Mutations in a minibinder against an octopus CS domain-containing protein

Target, the CS domain-containing protein from Octopus (possibly a single domain of it): MSNSTMEVKEPESVITEEIDLLTVRVNLSIPGLHVKKSFMPFTKQKPHNAKVSVKFEERRLEVDVIIEKKNVNYQFKIKKLPGAIIDCAEQYEKDKIILTLTKKAEESWVASLDDGLETDI

Starting binder: RRLRNARPPGGFADTPQGKRIRKFAIAKIDDAANRKKQARELMEKNKGDPKILAELQSIIDEIDEEYAKYLSLYNLASQ

Modelled complex:
Amino acid sequence: MSNSTMEVKEPESVITEEIDLLTVRVNLSIPGLHVKKSFMPFTKQKPHNAKVSVKFEERRLEVDVIIEKKNVNYQFKIKKLPGAIIDCAEQYEKDKIILTLTKKAEESWVASLDDGLETDI
Amino acid sequence: RRLRNARPPGGFADTPQGKRIRKFAIAKIDDAANRKKQARELMEKNKGDPKILAELQSIIDEIDEEYAKYLSLYNLASQ
């Protein structure tokens, strides 16, 4: 049912950056994503108008963002990450999701990120 | 489909020199990562020898400096 009526989109942009030998950051631009603002320091913002699902496996990453009022489902799926990960932490900002991937081992993904990530959409 | 970072139009990243510098930086980054992995394996084999561990840690510190230098170069050449 949802497939016939809901538009599936890729994020407006995806920016990847190796932070160090254990950490990669992925910035997903999601137009229309709203977050609850907080005046407290160090408080994480949460999506206000969307249902966000972030799932990861050893070498897979899947992100689904459903914004029902806009009838859109943003999807970002990586079939095979350059290496294994043990964690994926989420931070939310207006129009953006920031993922921090923790690698299982100290290694560099710069060559693979420069060549491009293989996505499934 | 492959997703690469979007880059500013007409920036250094699009020049032949920018591409050459990125390739150079990537090679140096990969070399540093591989040498660090080898150093850590040697640390594991030599757990009982504090002098060898200290020498290996000093080598790792140098490798970390090289990695940071070339990662910064890669990021600069990607703009």
């Amino acid at each position: 049912m949802s497939n016939s009526t809901m538009e599936v989109k890729e994020p407006e942009s995806v920016i990847t950056e190796e932070i160090d030998l254990l950490t990669v950051r992925v910035n997903l631009s999601i137009p229309g994503l709203h977050v609850k603002k907080s005046f407290m320091p160090f408080t994480k913002q949460k999506p206000h108008n969307a249902k966000v699902s972030v799932k990861f496996e050893e070498r897979r990453l899947e992100v689904d963002v459903i914004i029902e009022k806009k009838n859109v489902n943003y999807q970002f799926k990586i079939k095979k990450l350059p290496g294994a990960i043990i964690d994926c932490a989420e931070q939310y900002e207006k129009d953006k999701i920031i993922l921090t991937l923790t690698k299982k081992a100290e290694e560099s993904w710069v060559a693979s990120l420069d060549d491009g990530l293989e996505t499934d959409i | 489909r492959r997703l690469r970072n979007a880059r500013p139009p007409g920036g250094f990243a699009d020049t032949p020199q920018g591409k050459r510098i990125r390739k150079f930086a990537i090679a140096k980054i990969d070399d540093a990562a591989n040498r660090k992995k080898q150093a850590r394996e040697l640390m594991e084999k030599n757990k009982g020898d504090p002098k060898i561990l200290a020498e290996l840690q000093s080598i790792i510190d140098e490798i970390d400096e090289e990695y940071a230098k070339y990662l910064s170069l890669y990021n600069l050449a990607s703009q």

All structures and binding outcomes here were predicted by computation, and none was measured in an assay.

Trial 1. Leu3Ala + Tyr70His. In the binder's N-terminal loop, Leu3 lay against target Val14, Phe76 and Thr119 and shared a backbone hydrogen bond with target Leu117. Tyr70, in helix 2, had no steady target contact. The modelled interaction got stronger, and this variant became the parent. Ala3 kept only the Val14 contact and the backbone bond, suggesting that a large side chain was dispensable, though either mutation could have supplied the gain.

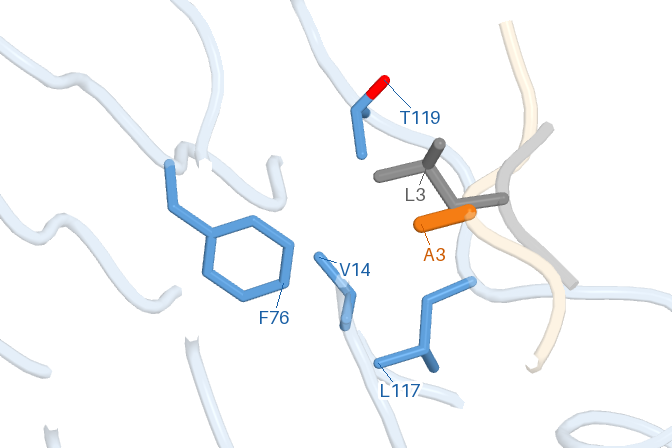
Leu3Ala with target Val14, Phe76, Leu117 and Thr119, showing the old side chain in gray, the new in orange and the target's residues in blue. Dashes in these pictures mark polar contacts in a single prediction; only those that persist from model to model count as bonds in the text.

Trial 2. Gln38Glu + Ser72Ala. Neither Gln38 in helix 1 nor Ser72 in helix 2 consistently touched the target. The pair came out ahead in the prediction and was carried forward. The new residues made no steady contact either, leaving the gain unexplained.

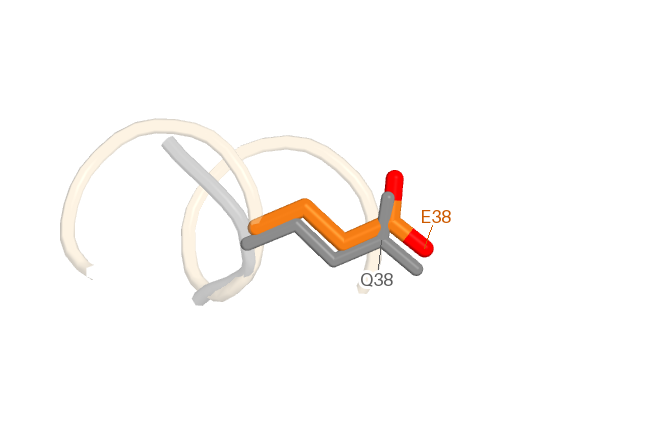
Gln38Glu, with no target residue near enough to draw.

Trial 3. Arg1Gln + Tyr74Lys. Arg1 hydrogen-bonded to target Thr119, backbone to backbone. Tyr74, in helix 2, rested on target Val110 and Asp114 and hydrogen-bonded to the latter. The variant was predicted to bind far worse. Gln1 retained the backbone bond, but Lys74 held only Val110, and binder Tyr67 lost a hydrogen bond to the backbone of target Leu21. A positive charge apparently could not replace tyrosine's ring and hydroxyl beside Asp114.

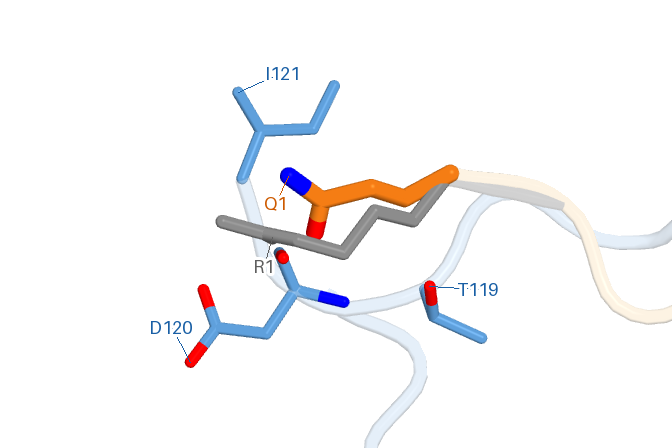
Arg1Gln with target Thr119, Asp120 and Ile121.

Trial 4. Arg1Val + Asn5Arg + Arg22Tyr. In the loop, Arg1 bonded to target Thr119, while Asn5 touched target Ile15 and hydrogen-bonded to target Thr16. Arg22, in helix 1, formed a salt bridge with target Asp114. The modelled interaction got much weaker. Val1 added contacts with target Glu10 and Ile121, but Arg5 and Tyr22 only grazed the surface. The lost polar bonds probably outweighed the new packing.

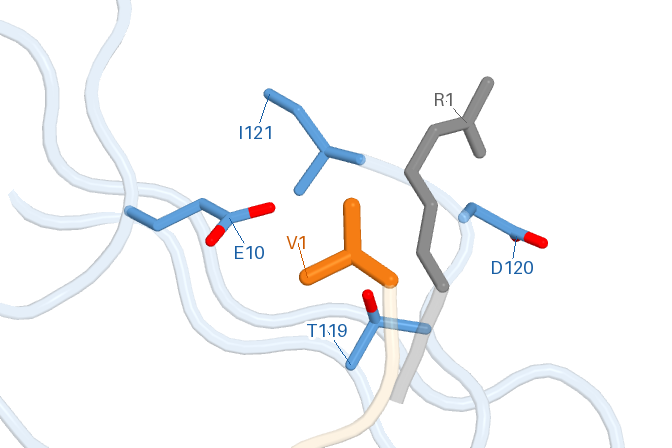
Arg1Val with target Glu10, Thr119, Asp120 and Ile121.

Trial 5. Arg4Asn + Asn5Met + Asp30Leu. Loop residue Arg4 lay on target Asp115 and hydrogen-bonded to its backbone, Asn5 bonded to target Thr16, and Asp30 in helix 1 skimmed target Ser108 and Ala111. This set came out far behind in the prediction. All three replacements made only faint contact, so the loop had probably lost its polar anchors with little in return.

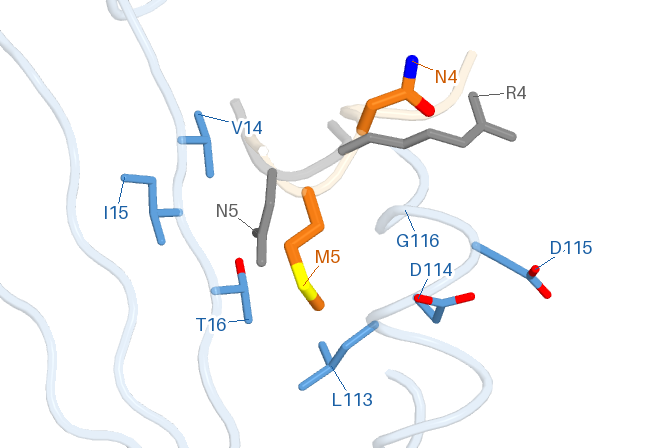
Asn5Met and Arg4Asn with target Val14 to Thr16 and Leu113 to Gly116.

Trial 6. Ile29Val + Ala33Val. In helix 1, Ile29 packed against target Val110, and Ala33 brushed target Leu21 and Ser108. The result was expected to be a much weaker binder. Val29 scarcely reached Val110, Val33 gained no firm contact, and binder Lys36 lost its packing against target Glu106. Shortening the isoleucine may have loosened a close hydrophobic fit.

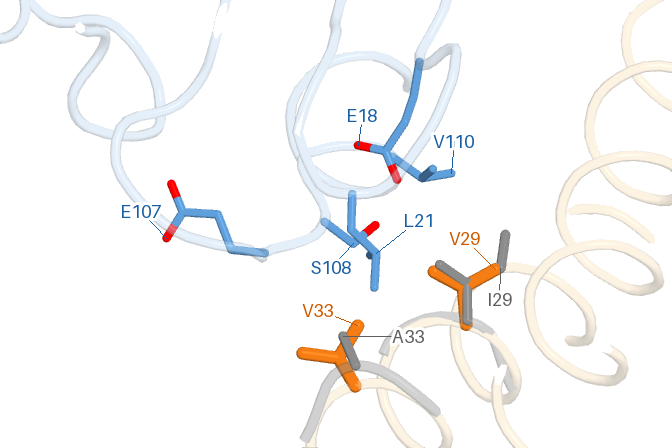
Ile29Val and Ala33Val with target Glu18, Leu21, Glu107, Ser108 and Val110.

Trial 7. Ala3Asp + Tyr74Glu. Ala3 contacted target Val14 and Leu117, and Tyr74 covered target Val110 and Asp114. Predicted binding was far worse, with no reliable placement of the binder. Putting carboxylates beside hydrophobic residues and the acidic Asp114 plausibly brought both desolvation costs and repulsion.

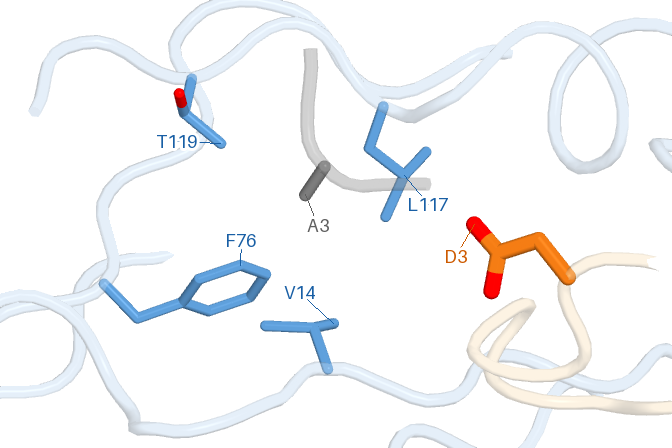
Ala3Asp, overlaid on the parent's pose, with target Val14, Phe76, Leu117 and Thr119.

Trial 8. Arg1Lys + Ile29Phe. Arg1 held target Thr119 through the backbone, and Ile29 sat against target Val110. The variant fell far behind in the prediction, and its binding position was uncertain. Since lysine can offer the same backbone bond, crowding by the phenylalanine ring seemed the likelier cause.

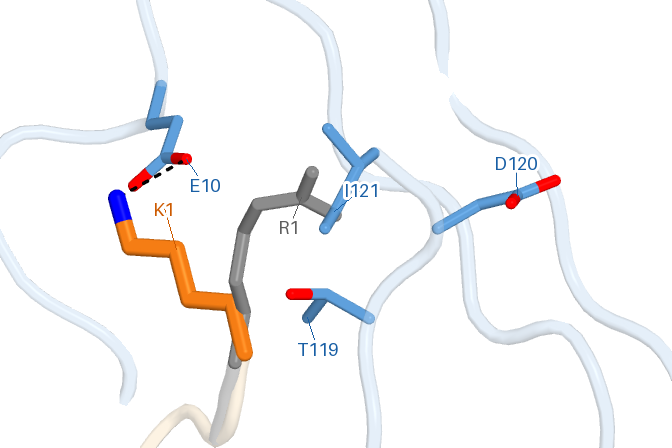
Arg1Lys with target Glu10, Thr119, Asp120 and Ile121.

Trial 9. Ile26Gln + Tyr74Arg. Ile26, in helix 1, lay on target Ala111 and Asp114, and Tyr74 on target Val110 and Asp114. The modelled interaction became much weaker, and no dependable complex emerged. Both mutations put more polar side chains over the same patch, probably stripping its hydrophobic cover.

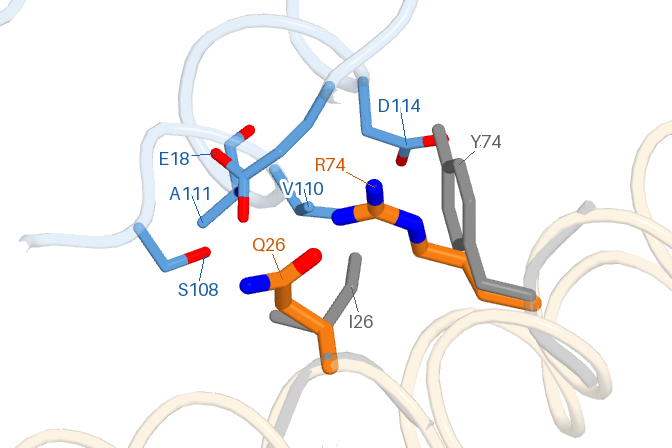
Ile26Gln and Tyr74Arg, overlaid on the parent's pose, with target Glu18, Ser108, Val110, Ala111 and Asp114.

Trial 10. Ala6Ser + Lys36Val. Loop residue Ala6 lightly touched target Ser13 to Ile15, while Lys36 in helix 1 packed and formed a salt bridge with target Glu106. The pair was predicted to bind much worse. Ser6 stayed peripheral, Val36 met target Leu21 instead of Glu106, and binder Ala3 came off target Val14. Losing the charge pair was the likely cost.

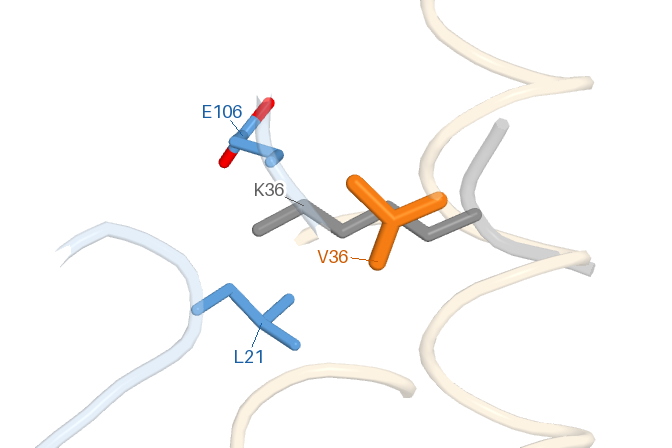
Lys36Val with target Leu21 and Glu106.

Trial 11. Arg4Trp + Leu71Trp. Arg4 engaged target Asp115, and Leu71 in helix 2 leaned on target Glu18. The prediction put this variant far behind and could not settle how it bound. Bulky indole rings may have fitted poorly against these acidic residues.

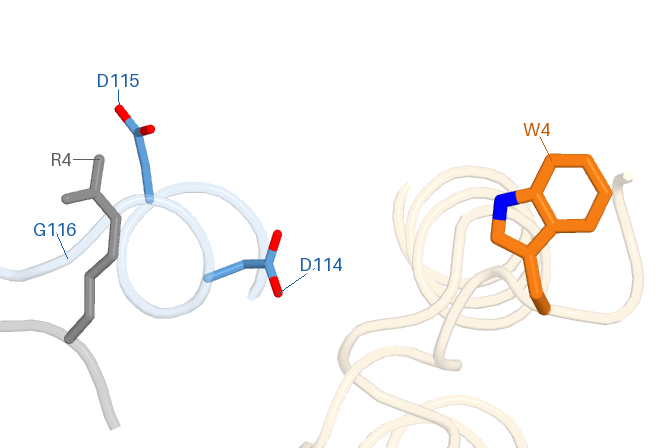
Arg4Trp, overlaid on the parent's pose, with target Asp114, Asp115 and Gly116.

Trial 12. Arg1Pro + Arg4Lys + Asp14Gly. Arg1 and Arg4 hydrogen-bonded to the target backbone at Thr119 and Asp115, respectively, while loop residue Asp14 had no lasting contact. The variant was predicted to bind better and became the parent. Pro1 kept the backbone pairing, added hydrogen bonding to Thr119 and packed against target Ile121. Lys4 stayed on Asp115 without the hydrogen bond, and Gly14 remained off the interface. Proline's compact ring may have helped while lysine preserved the charge, but their effects were not separated.

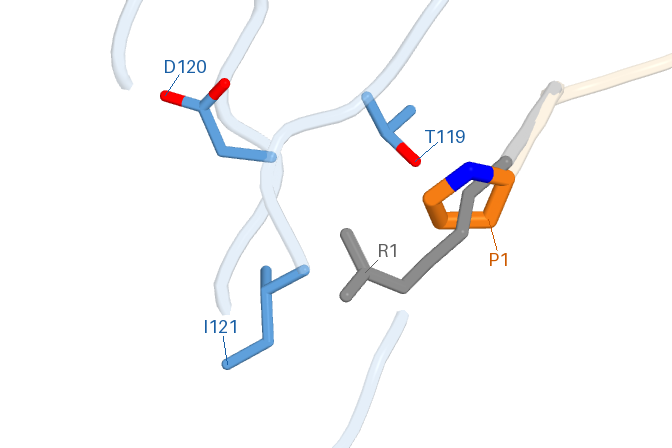
Arg1Pro with target Thr119, Asp120 and Ile121.

Trial 13. Arg2Leu + Leu71Val + Tyr74Asn. Loop residue Arg2 lay on target Asp115 and Gly116, hydrogen-bonding to the glycine's backbone. Leu71 now only brushed target Glu18, Ile19 and Val110, while Tyr74 held target Val110 and Asp114. The modelled interaction weakened greatly. Leu2 touched target Gly116 and Glu118 without the hydrogen bond, Val71 stayed marginal, and Asn74 hardly reached Val110. The losses at positions 2 and 74 could both have contributed.

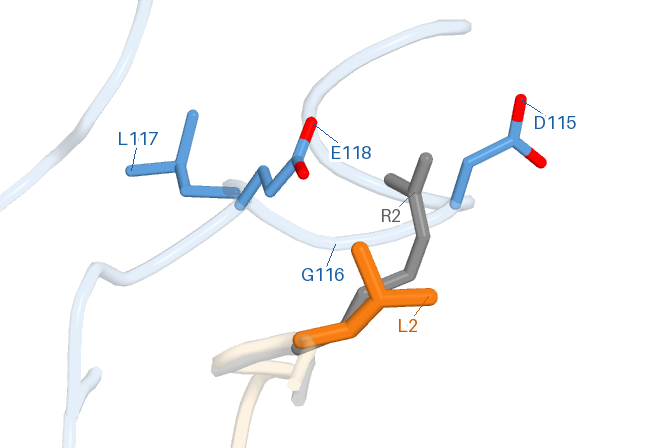
Arg2Leu with target Asp115, Gly116, Leu117 and Glu118.

Trial 14. Lys36Arg + Leu71His. Lys36 paired with target Glu106, and Leu71 skimmed target Glu18, Ile19 and Val110. The variant came out behind in the prediction. Arg36 kept the salt bridge but not the packing, and His71 hydrogen-bonded to the backbone of Glu18, while binder Tyr67 lost its bond to target Leu21. Fit therefore seemed to matter as well as charge.

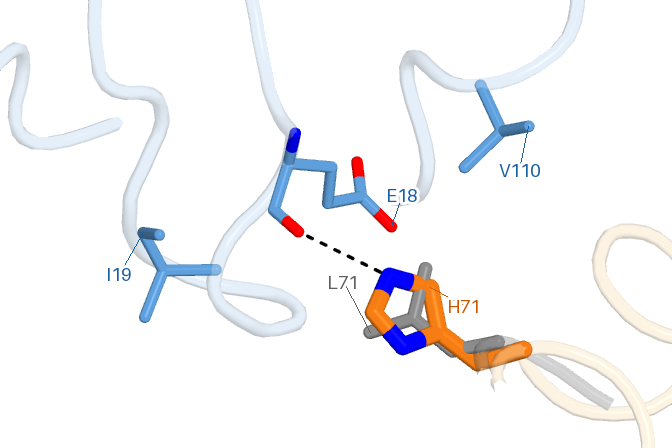
Leu71His with target Glu18, Ile19 and Val110.

Trial 15. Arg2Tyr + Leu71Arg. Arg2 held target Asp115 and Gly116, and Leu71 sat loosely near target Glu18. A much weaker binder was predicted. Tyr2 lay along target Gly116 to Glu118, and Arg71 gained a salt bridge to target Glu17 and a hydrogen bond to the backbone of Glu18. These additions did not explain the drop, which may have reflected the lost hydrogen bonds from binder Arg2 to Gly116 and binder Tyr67 to target Leu21.

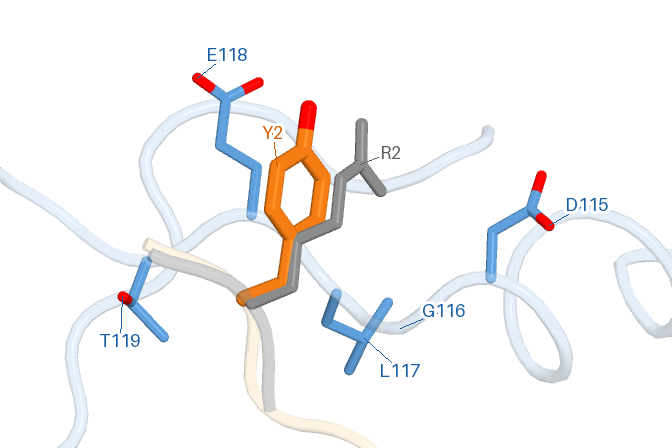
Arg2Tyr with target Asp115 to Thr119.

Trial 16. Arg22Tyr + Lys36Met. Arg22 and Lys36 formed salt bridges with target Asp114 and Glu106, respectively. Predicted binding became far weaker, with no trustworthy bound arrangement. Neutral side chains cannot make either bridge, so helix 1 probably lost electrostatic support at both sites.

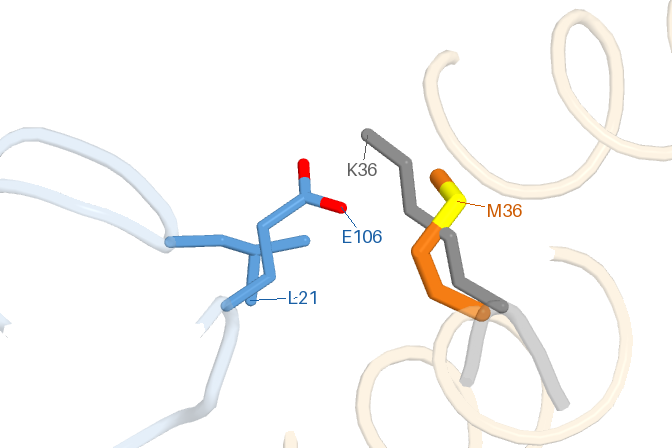
Lys36Met with target Leu21 and Glu106.

Trial 17. Pro1Trp + Ala6Phe + Ile26Arg. Pro1 contacted target Thr119 and Ile121, Ala6 grazed target Val14 and Ile15, and Ile26 covered target Val110, Ala111 and Asp114. The variant was expected to bind far worse and could not be placed with confidence. Arginine may have suited the partly nonpolar patch poorly, although either new aromatic ring could also have interfered.

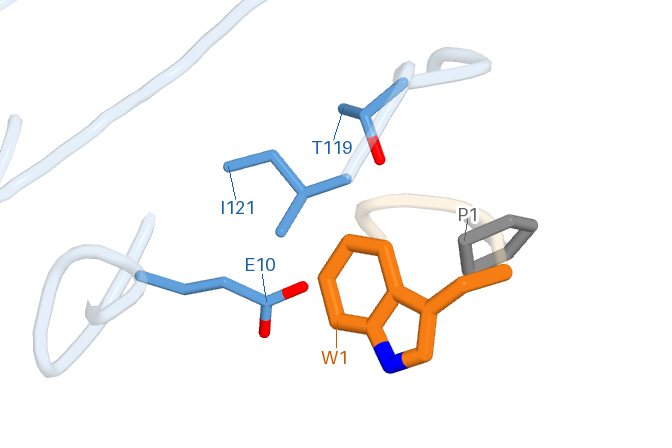
Pro1Trp with target Glu10, Thr119 and Ile121.

Trial 18. Ala3Leu + Asn75Tyr. Ala3 touched target Val14 and bonded to the backbone of target Leu117, while Asn75 in helix 2 just reached target Glu17. Predicted binding was essentially unchanged, and the parent was kept. Leu3 regained target Phe76 and Thr119, and Tyr75 lay on Glu17 and bonded to the backbone of target Glu18. Lost hydrogen bonds from binder Asn5 to target Thr16 and binder Tyr67 to target Leu21 may have offset these gains.

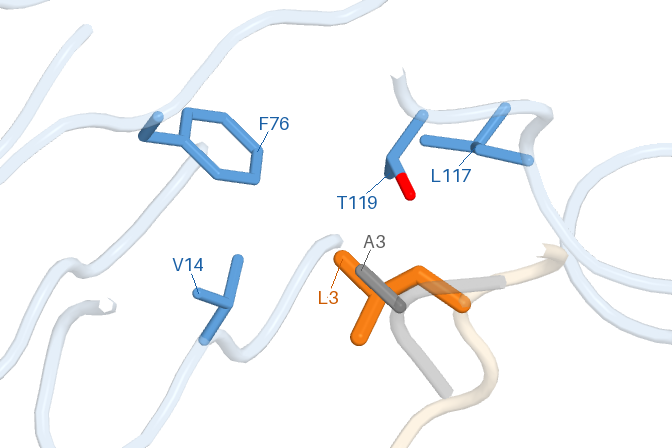
Ala3Leu with target Val14, Phe76, Leu117 and Thr119.

Trial 19. Ala33Gln + Tyr74Arg. Ala33 made slight contact with target Leu21 and Ser108, and Tyr74 engaged target Val110 and Asp114. The pair came out far behind in the prediction, without a well-defined complex. Removing the tyrosine was again the probable cause, though Gln33 may have contributed.

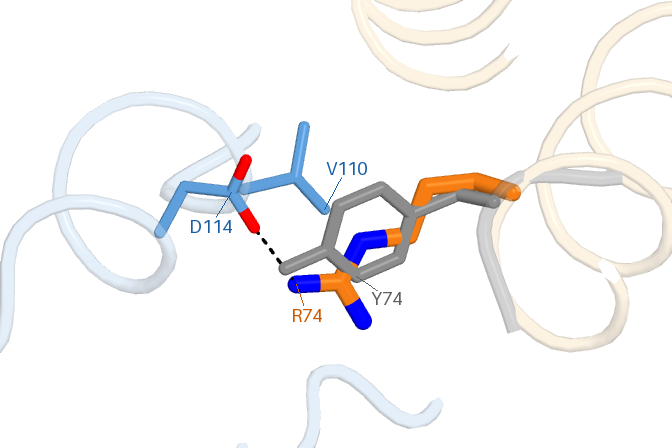
Tyr74Arg with target Val110 and Asp114.

The best design came from trial 12 and was predicted to bind far better than the start, with a confidently modelled interface. It carried Arg1Pro + Leu3Ala + Arg4Lys + Asp14Gly + Gln38Glu + Tyr70His + Ser72Ala.

Final binder: PRAKNARPPGGFAGTPQGKRIRKFAIAKIDDAANRKKEARELMEKNKGDPKILAELQSIIDEIDEEYAKHLALYNLASQ

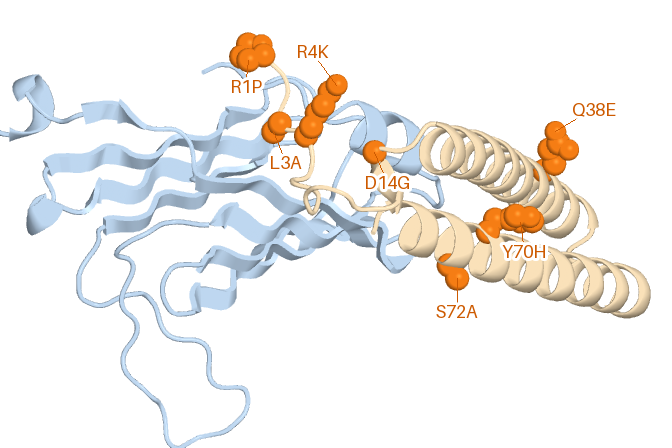
The whole final complex, with the target pale blue, the binder pale orange and the side chains that differ from the start as orange spheres.

Because mutations always came in groups, the preferences at single positions remain inferences. The predictions favored close hydrophobic packing around target Val110 and Ala111, supplied by binder Ile26, Ile29 and Tyr74, with the tyrosine also hydrogen-bonding to target Asp114. Around this patch they favored positive charges: binder Arg7 and Arg22 against target Asp114, and binder Lys36 and Arg40 against target Glu106. Binder Tyr67 added contacts with target Glu18, Asp20 and Leu21, although it was never varied, nor were Arg7 and Arg40.

In the binder's N-terminal loop, the predictions favored backbone pairing with target Leu117 and Thr119, with proline suiting position 1 and either alanine or leucine position 3. They also favored Arg2 against target Gly116, a basic residue at position 4 beside target Asp115, and Asn5 hydrogen-bonding to target Thr16. They argued against replacing binder Tyr74, making position 26 polar, resizing Ile29, neutralizing the salt bridges, or trading established hydrogen bonds for new contacts at the edge of the interface.